# Fitting a minibinder to S-adenosylmethionine decarboxylase proenzyme

One leucine did double duty at this site on S-adenosylmethionine decarboxylase proenzyme from Alphaproteobacteria. Lying in a β-strand, it offered a 66-residue minibinder both a backbone to pair with and a nonpolar side chain to cover. All structures and binding changes described here were predicted by computer, not measured in the laboratory.

Target sequence: MKKIALRNSDARRNSHSHGTETHPNGWTHARESSVEHKPCVDKSEAHPTAKTSIAFNDNADYDGFVEREGLRFAGTHLILDLWQASNLDNLEIVENALRQATEAAGATLLSIDLHSFTPTGGITGVGILAESHISIHTWPEHAYAALDIFMCGKASPHKAIDVLRLAFTPGKLVLAEHKRGLMP

Starting binder: SDGRIYTLDEVLFMMFEYFTKEYGSGGKFVIMPDKVEFHYEGEVAIFKIKDANALKDQFDEFKAAQ

The predicted pose of the binder on its target:
């Protein structure tokens, strides 16, 4: 589904048309430098058929890969930057957050290893999952943490985000998602 | 609408599910105390966080406009 380039209806509660502050389709150019007609994504009439040819591959081709909405890929990789975050030098809280994030995502923790550094108390850590991994590296002196979550199979790594927000209370969270091993 | 009261975390999760399904790997979320932005190919969708249900209403309106 593409968004309509000139659909200026925004997601605001008041649907009155407003000048440049109003975004009727909820999209605007990243810089807000001009009234842009469309995002890069074109609306298509529809995708009339799903592709099913992947379904005939043998089971070896299906090991660890998922098929959703006509796409075939190895897994979902979330890249998170937590800014203005707390608890970044607390080993117990960081370990708990990784364990609870794993559980919320429906993944299975196989092992977890965390190390603390002096003098900042920065922590680096990895959870090895049956579904791949979750990792963290913190910079308490910058109130910043970098995390990545890679999960294959039936896990839902997006469910980990609330756990991480509650554990680290970031003022700003940046999340990018990548489908890894995406097949044509 | 279902009339249900949502938490902020529930609404954010619905947004994550929708945008990752619709736009896949090309997008990025930026979450701040007062807003959520979804960035995709040079465009930005901006959702103000007054409260969770206001955010949900904005999100529902955005989806309906697509």
């Amino acid at each position: 589904m593409k968004k309509i380039a000139l659909r200026n209806s925004d997601a605001r509660r008041n649907s009155h048309s407003h000048g440049t502050e109003t975004h009727p389709n909820g999209w605007t150019h990243a810089r807000e430098s001009s009234v842009e007609h469309k995002p890069c994504v074109d609306k298509s009439e529809a995708h009339p058929t799903a592709k099913t040819s992947i379904a005939f591959n043998d089971n070896a081709d299906y090991d660890g890969f998922v098929e959703r909405e006509g796409l075939r890929f190895a897994g979902t990789h979330l890249i998170l930057d937590l800014w203005q975050a707390s608890n970044l030098d607390n080993l117990e809280i960081v370990e708990n957050a990784l364990r609870q994030a794993t559980e919320a995502a429906g993944a299975t923790l196989l092992s977890i290893d965390l190390h603390s550094f002096t003098p900042t108390g920065g922590i680096t850590g990895v959870g090895i999952l049956a579904e791949s991994h979750i990792s963290i590296h913190t910079w308490p002196e910058h109130a910043y943490a970098a995390l990545d979550i890679f999960m294959c199979g039936k896990a839902s790594p997006h469910k980990a985000i609330d756990v991480l927000r509650l554990a680290f209370t970031p003022g700003k969270l940046v999340l990018a998602e990548h489908k890894r091993g995406l097949m044509p | 609408s279902d009339g249900r009261i949502y938490t902020l975390d529930e609404v954010l999760f619905m947004m994550f599910e929708y945008f990752t399904k619709e736009y896949g790997s090309g997008g990025k979320f930026v979450i701040m105390p007062d807003k959520v932005e979804f960035h995709y190919e040079g465009e930005v969708a901006i959702f103000k966080i007054k409260d969770a249900n206001a955010l949900k209403d904005q999100f529902d309106e955005f989806k309906a406009a697509q």

The binder's first strand lay alongside the target's, with F29 and I31 hydrogen-bonded through their backbones to that leucine, L175, and to target L173. Its first helix met the target helix bearing H158, I161 and D162. Each candidate was made from, and compared with, the best design so far, called the current lead.

## 1. F16H/F62L

F16H/F62L appeared to impair predicted binding. In the binder's first helix, F16 had rested against target H158, I161 and L175. Histidine added a hydrogen bond to H158 but gave up the nonpolar I161. In the second helix, F62 had covered target N25, G26 and W27, whereas leucine met target I4 in a shifted pose. Either loss of phenylalanine packing could have been responsible, and neither mutation was kept.

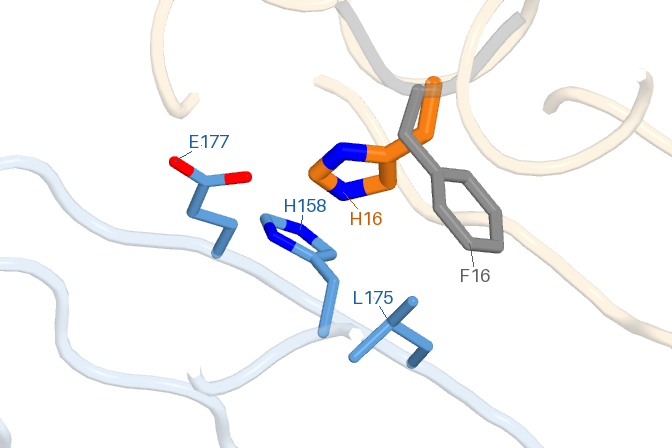
F16H near target H158, L175 and E177, with the old binder laid onto the new pose, the old side chain gray, the new one orange and target residues blue. Dashes in these pictures mark polar contacts in a single prediction; some don't hold up in repeat predictions, and the text doesn't count them.

## 2. F13L/K21D

Per the model, F13L/K21D probably boosted affinity. Both positions lay in the first helix. Leucine retained the contact with target H158 and added K159. Binder K21 had formed a salt bridge with target E69, while aspartate paired with neighboring R68, despite staying near the negative E69. The binder shifted, parting its S25 from target H178. The new packing, the new ion pair or both may have helped, and this candidate became the current lead.

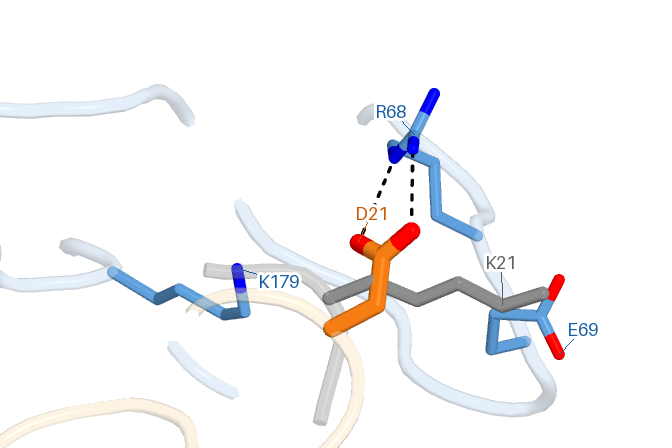
K21D with target R68, E69 and K179.

## 3. Y40K/E41H

The Y40K/E41H variant performed worse than the current lead in the prediction. Y40, in the second strand, had grazed target K3 and W27, and loop residue E41 had formed a salt bridge with K3. Neither replacement held a lasting contact. Making this patch more positive near a target lysine may have been unfavorable, and the pair was dropped.

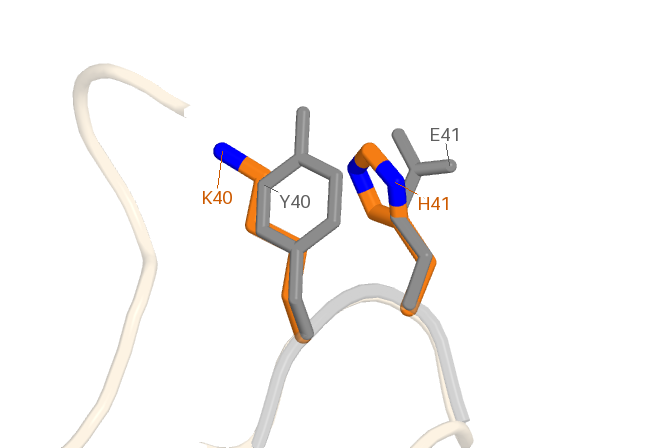
Y40K/E41H, with the old binder laid onto the new pose and no target residue near enough to draw.

## 4. P33V/F38D

According to the structural model, P33V/F38D greatly decreased binding. Loop residue P33 had only brushed target G171, while F38, in the second strand, had leaned on target W27. The variant could not be placed reliably, so its contacts were unknown. Removing a loop-stiffening proline or putting a charge in an aromatic position might have disturbed the fold or the interface. The lead stood.

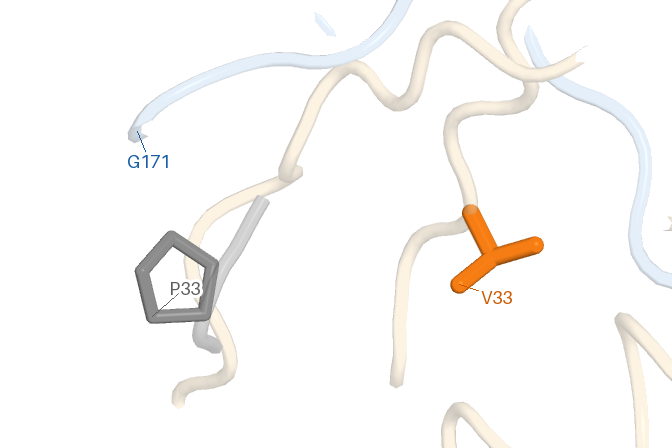
P33V near target G171, with the variant laid onto the earlier pose.

## 5. V44L

If the binder took on V44L, its engagement with the target was expected to be impaired. This third-strand position had touched the target in the starting design, but neither the lead's valine nor the new leucine did so consistently. The contacts therefore did not explain the loss, although β-branched valine generally suits strands better. Valine stayed.

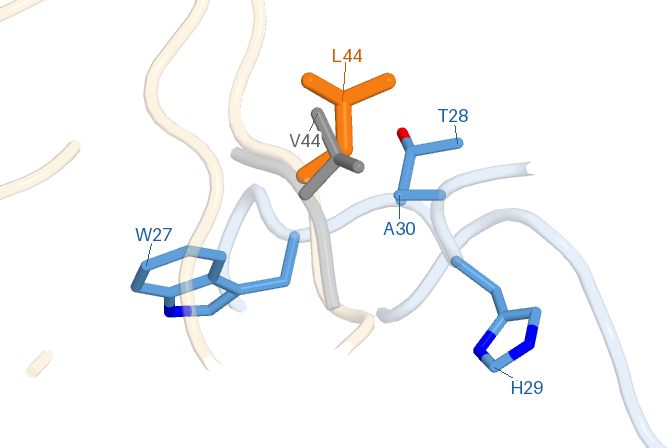
V44L with target W27, T28, H29 and A30.

## 6. S25D/E41D

S25D/E41D appeared to have no effect on predicted binding and was not adopted. At loop position 25, aspartate preserved serine's hydrogen bond to the backbone of target K179 and added contact with H178. The shorter acid at binder position 41 lost the salt bridge to target K3. That bridge was perhaps dispensable, unless the two changes offset each other.

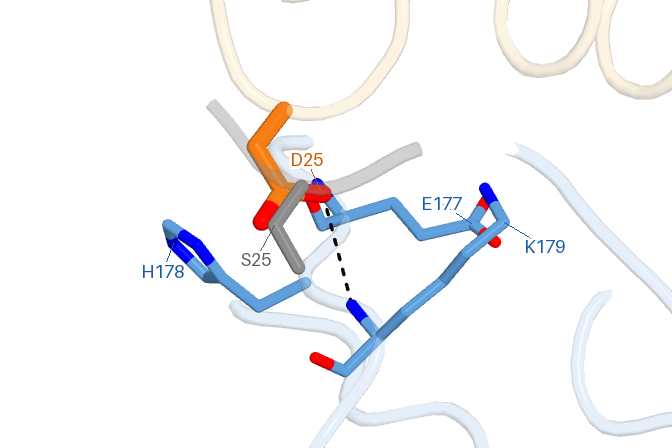
S25D with target E177, H178 and K179.

## 7. D9R/Y23E

Per the model, D9R/Y23E probably lowered affinity sharply. Arginine removed a first-helix acid from beside target D162 and settled against H158 and K159. Farther along that helix, Y23 had contacted target L6 and W27, whereas glutamate only skimmed H178 and K179.

As the binder moved, its L13 left target K159, its F16 left target I161, and its D21 lost the bridge to target R68. Any relief of charge repulsion seemed outweighed by this wider disruption, and both mutations were discarded.

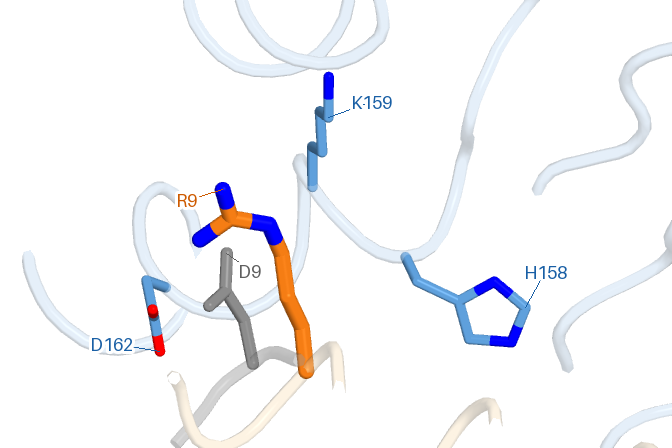
D9R with target H158, K159 and D162, the old binder laid onto the new pose.

## 8. L8P/F16Y

The L8P/F16Y variant was predicted to perform on par with the current lead, which was retained. L8, early in the first helix, had scarcely reached target R165, so proline had little contact to lose. Tyrosine covered target H158, I161 and L175 as phenylalanine had, suggesting that the patch could accommodate an added hydroxyl.

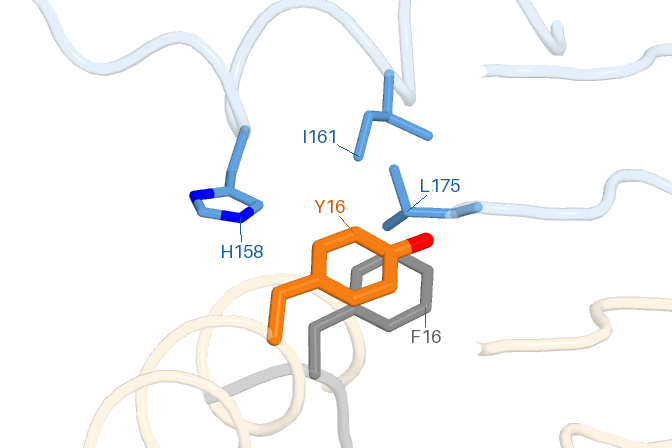
F16Y with target H158, I161 and L175.

## 9. D21E/F62S

According to the structural model, D21E/F62S strongly decreased binding. Glutamate, longer than aspartate by one methylene, lost the salt bridge to target R68 yet remained near the like-charged E69. Serine surrendered F62's packing against target W27 and made only glancing contact with I4. Binder L13 also slipped off target K159. A misplaced charge and a missing ring were both plausible causes, and neither mutation went forward.

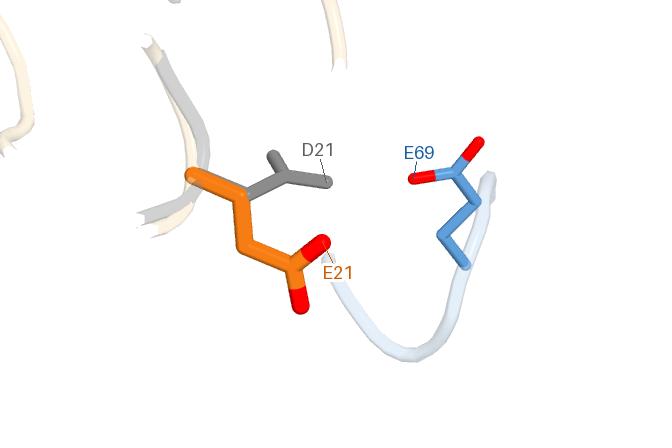
D21E with target E69, the old binder laid onto the new pose.

## 10. E22D/F29I

With E22D/F29I, engagement with the target was expected to suffer. First-helix E22 had lacked a stable partner, while aspartate touched target M1. In the first strand, isoleucine kept both backbone pairing and side-chain contact with target L175. The pose changed, however, and binder S25 lost its hydrogen bond to the backbone of target K179. The phenyl ring may have seated the strand better, though its effect was not isolated. The lead was unchanged.

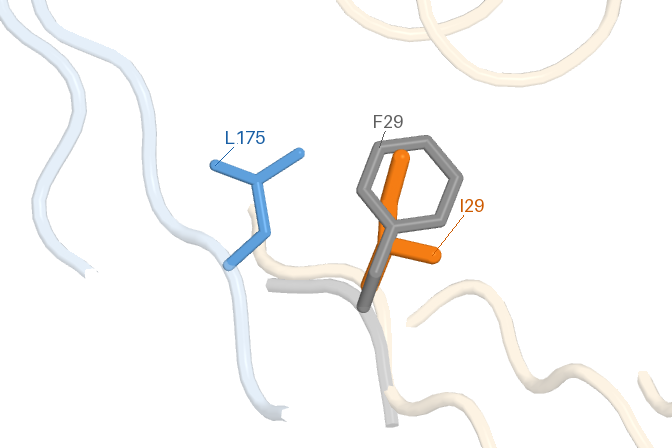
F29I with target L175, the old binder laid onto the new pose.

## 11. G27W

G27W appeared to improve predicted binding. In the binder's first strand, glycine had made only faint contact with target L175, A176 and E177. Tryptophan lay against L175 and E177 and hydrogen-bonded to E177, including backbone to backbone. Binder S25 also settled against target K179.

Here the gain belonged to a single mutation. The broad indole probably covered open surface, while replacing a flexible glycine may have steadied the strand pairing. This candidate became the current lead.

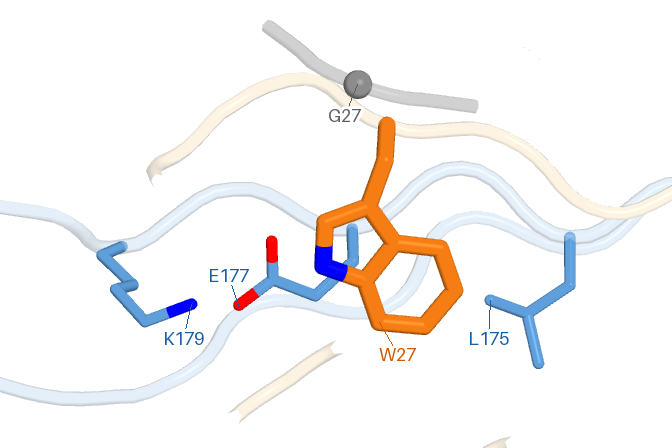
Binder G27W with target L175, E177 and K179.

## 12. D51S/A54E

Per the model, D51S/A54E probably did not alter affinity. Neither loop position 51 nor second-helix position 54 held on to the target before or after mutation, which may explain why their charges mattered little. The pair was not carried forward.

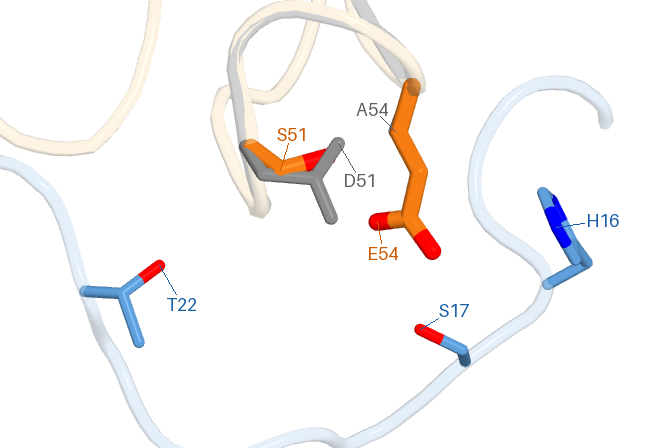
D51S/A54E with target H16, S17 and T22, the old binder laid onto the new pose.

## 13. I31V/D51L

In the prediction, the I31V/D51L variant performed worse than the current lead and was set aside. Valine maintained the first strand's backbone pairing and packing with target L173, and binder position 51 still had no regular partner. Binder L13, however, lost target H158 as the pose moved. The smaller valine may have fitted less snugly, but a cost from leucine in the loop could not be excluded.

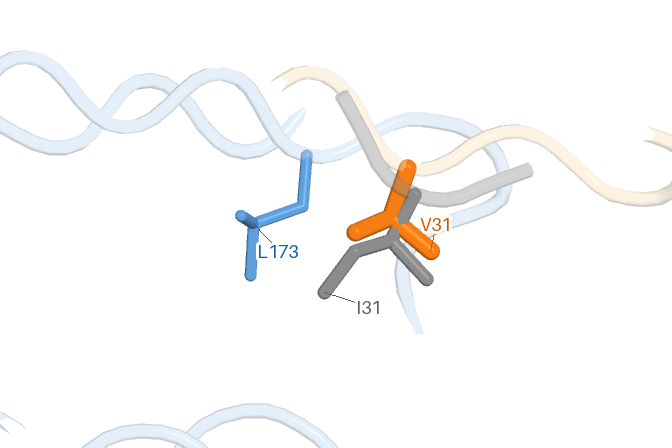
I31V with target L173.

## 14. I46L

If the binder took on I46L, its engagement was expected to be preserved. The third-strand isoleucine had no persistent target contact, and leucine merely brushed target M1 and K2. An exchange of similar side chains at the margin apparently mattered little, and the lead kept isoleucine.

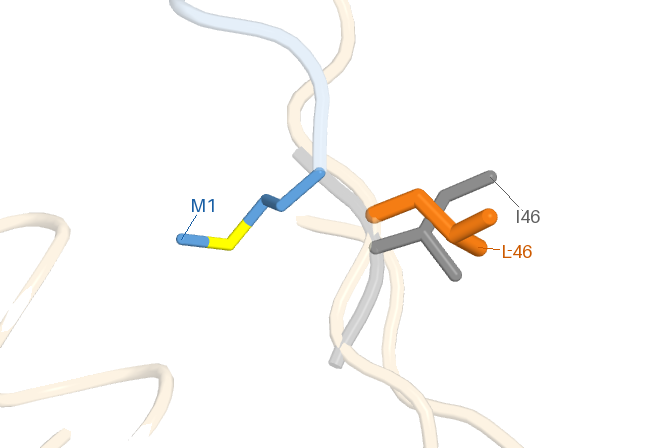
I46L with target M1.

## 15. F16M/M32E

F16M/M32E appeared to improve computed binding. Methionine at binder position 16 held target H158 and I161 but released L175, which binder W27 and F29 already covered in the lead. In the first strand, glutamate lay against target K172 as M32 had, placing a negative charge by the lysine, though no salt bridge was seen. Flexible nonpolar packing, charge complementarity or both could have contributed. Both mutations entered the current lead.

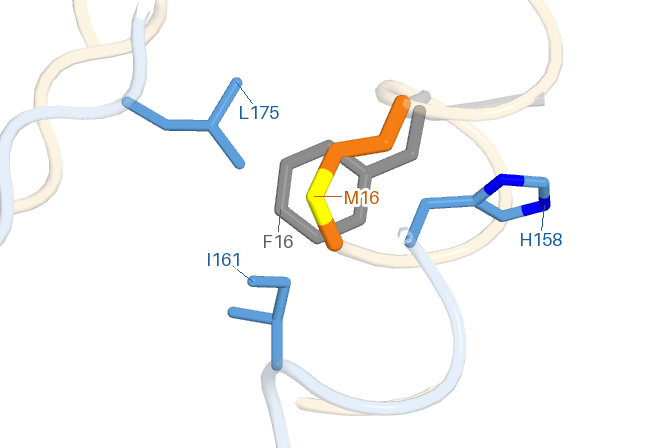
F16M with target H158, I161 and L175.

## 16. D21P/E32D

Per the model, D21P/E32D probably lowered affinity by a wide margin. Proline still touched target E69 but forfeited the salt bridge to R68 and, lacking an amide hydrogen, may have distorted the binder's helix. Aspartate at position 32 stayed against target K172, although binder V30 lost its contact there. The two effects could not be separated, and the pair was rejected.

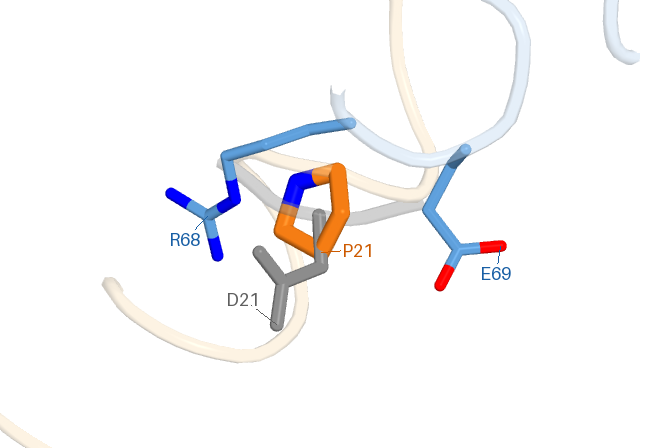
D21P with target R68 and E69, the old binder laid onto the new pose.

## 17. T20S/V30I

The T20S/V30I variant was predicted to perform better than the current lead. First-helix T20 had hydrogen-bonded to target K179 through its backbone. Serine kept that bond and added side-chain bonds to target E177 and K179, while binder Y23 lost its backbone bond to K179. In the first strand, isoleucine met target K172 and V174 as valine had. Better polar pairing or fuller packing may have produced the gain, and both mutations were kept.

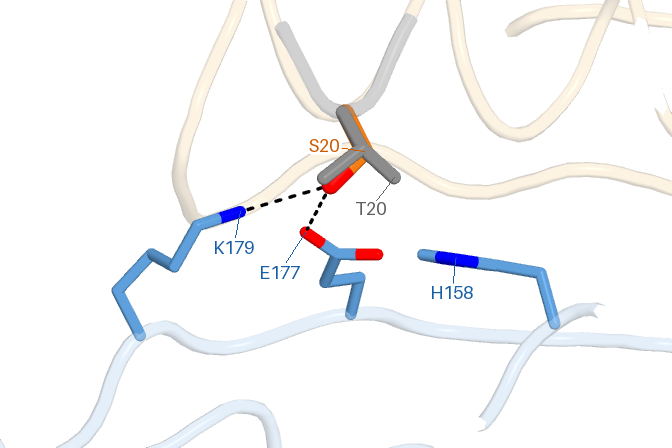
T20S with target H158, E177 and K179, the old binder laid onto the new pose.

## The resulting design

Candidate 17 was the best overall, carrying F13L/F16M/T20S/K21D/G27W/V30I/M32E. Its predicted binding ranked far above that of the start, and its interface was modelled with confidence.

Final binder: SDGRIYTLDEVLLMMMEYFSDEYGSGWKFIIEPDKVEFHYEGEVAIFKIKDANALKDQFDEFKAAQ

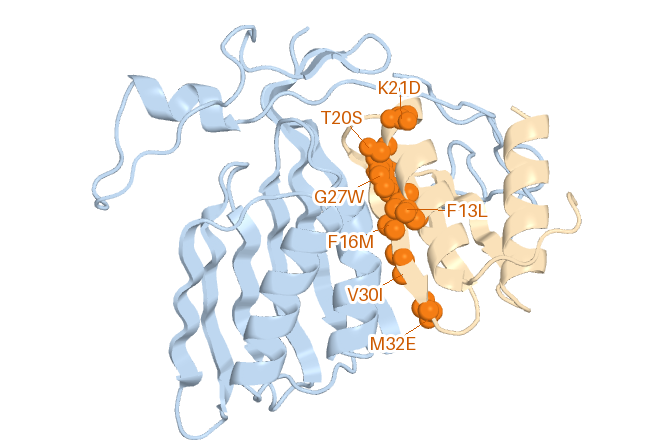
The final complex, with the target pale blue, the binder pale orange and side chains that differ from the start as orange spheres.

## What the target wanted from a binder

The predictions favored a binder strand paired with target L173, L175 and E177 and furnished with large nonpolar side chains. Tryptophan at binder position 27 had the clearest support, because it was tested alone. The best design accompanied it with F29, I30 and I31, and placed E32 beside target K172.

On the binder's first helix, the favored combination set nonpolar L13 and M16 against the target helix around H158, a small hydroxyl at position 20 by target E177 and K179, and a short acid at position 21 by target R68. Each arrived with a second mutation, so individual contributions remained uncertain.

The predictions argued against disturbing that R68 salt bridge, whose loss accompanied large declines in candidates 7, 9 and 16. They also disfavored leucine at binder position 44, and pairs that trimmed F29 or I31 or replaced the aromatic Y23, F38, Y40 or F62 with smaller or charged residues.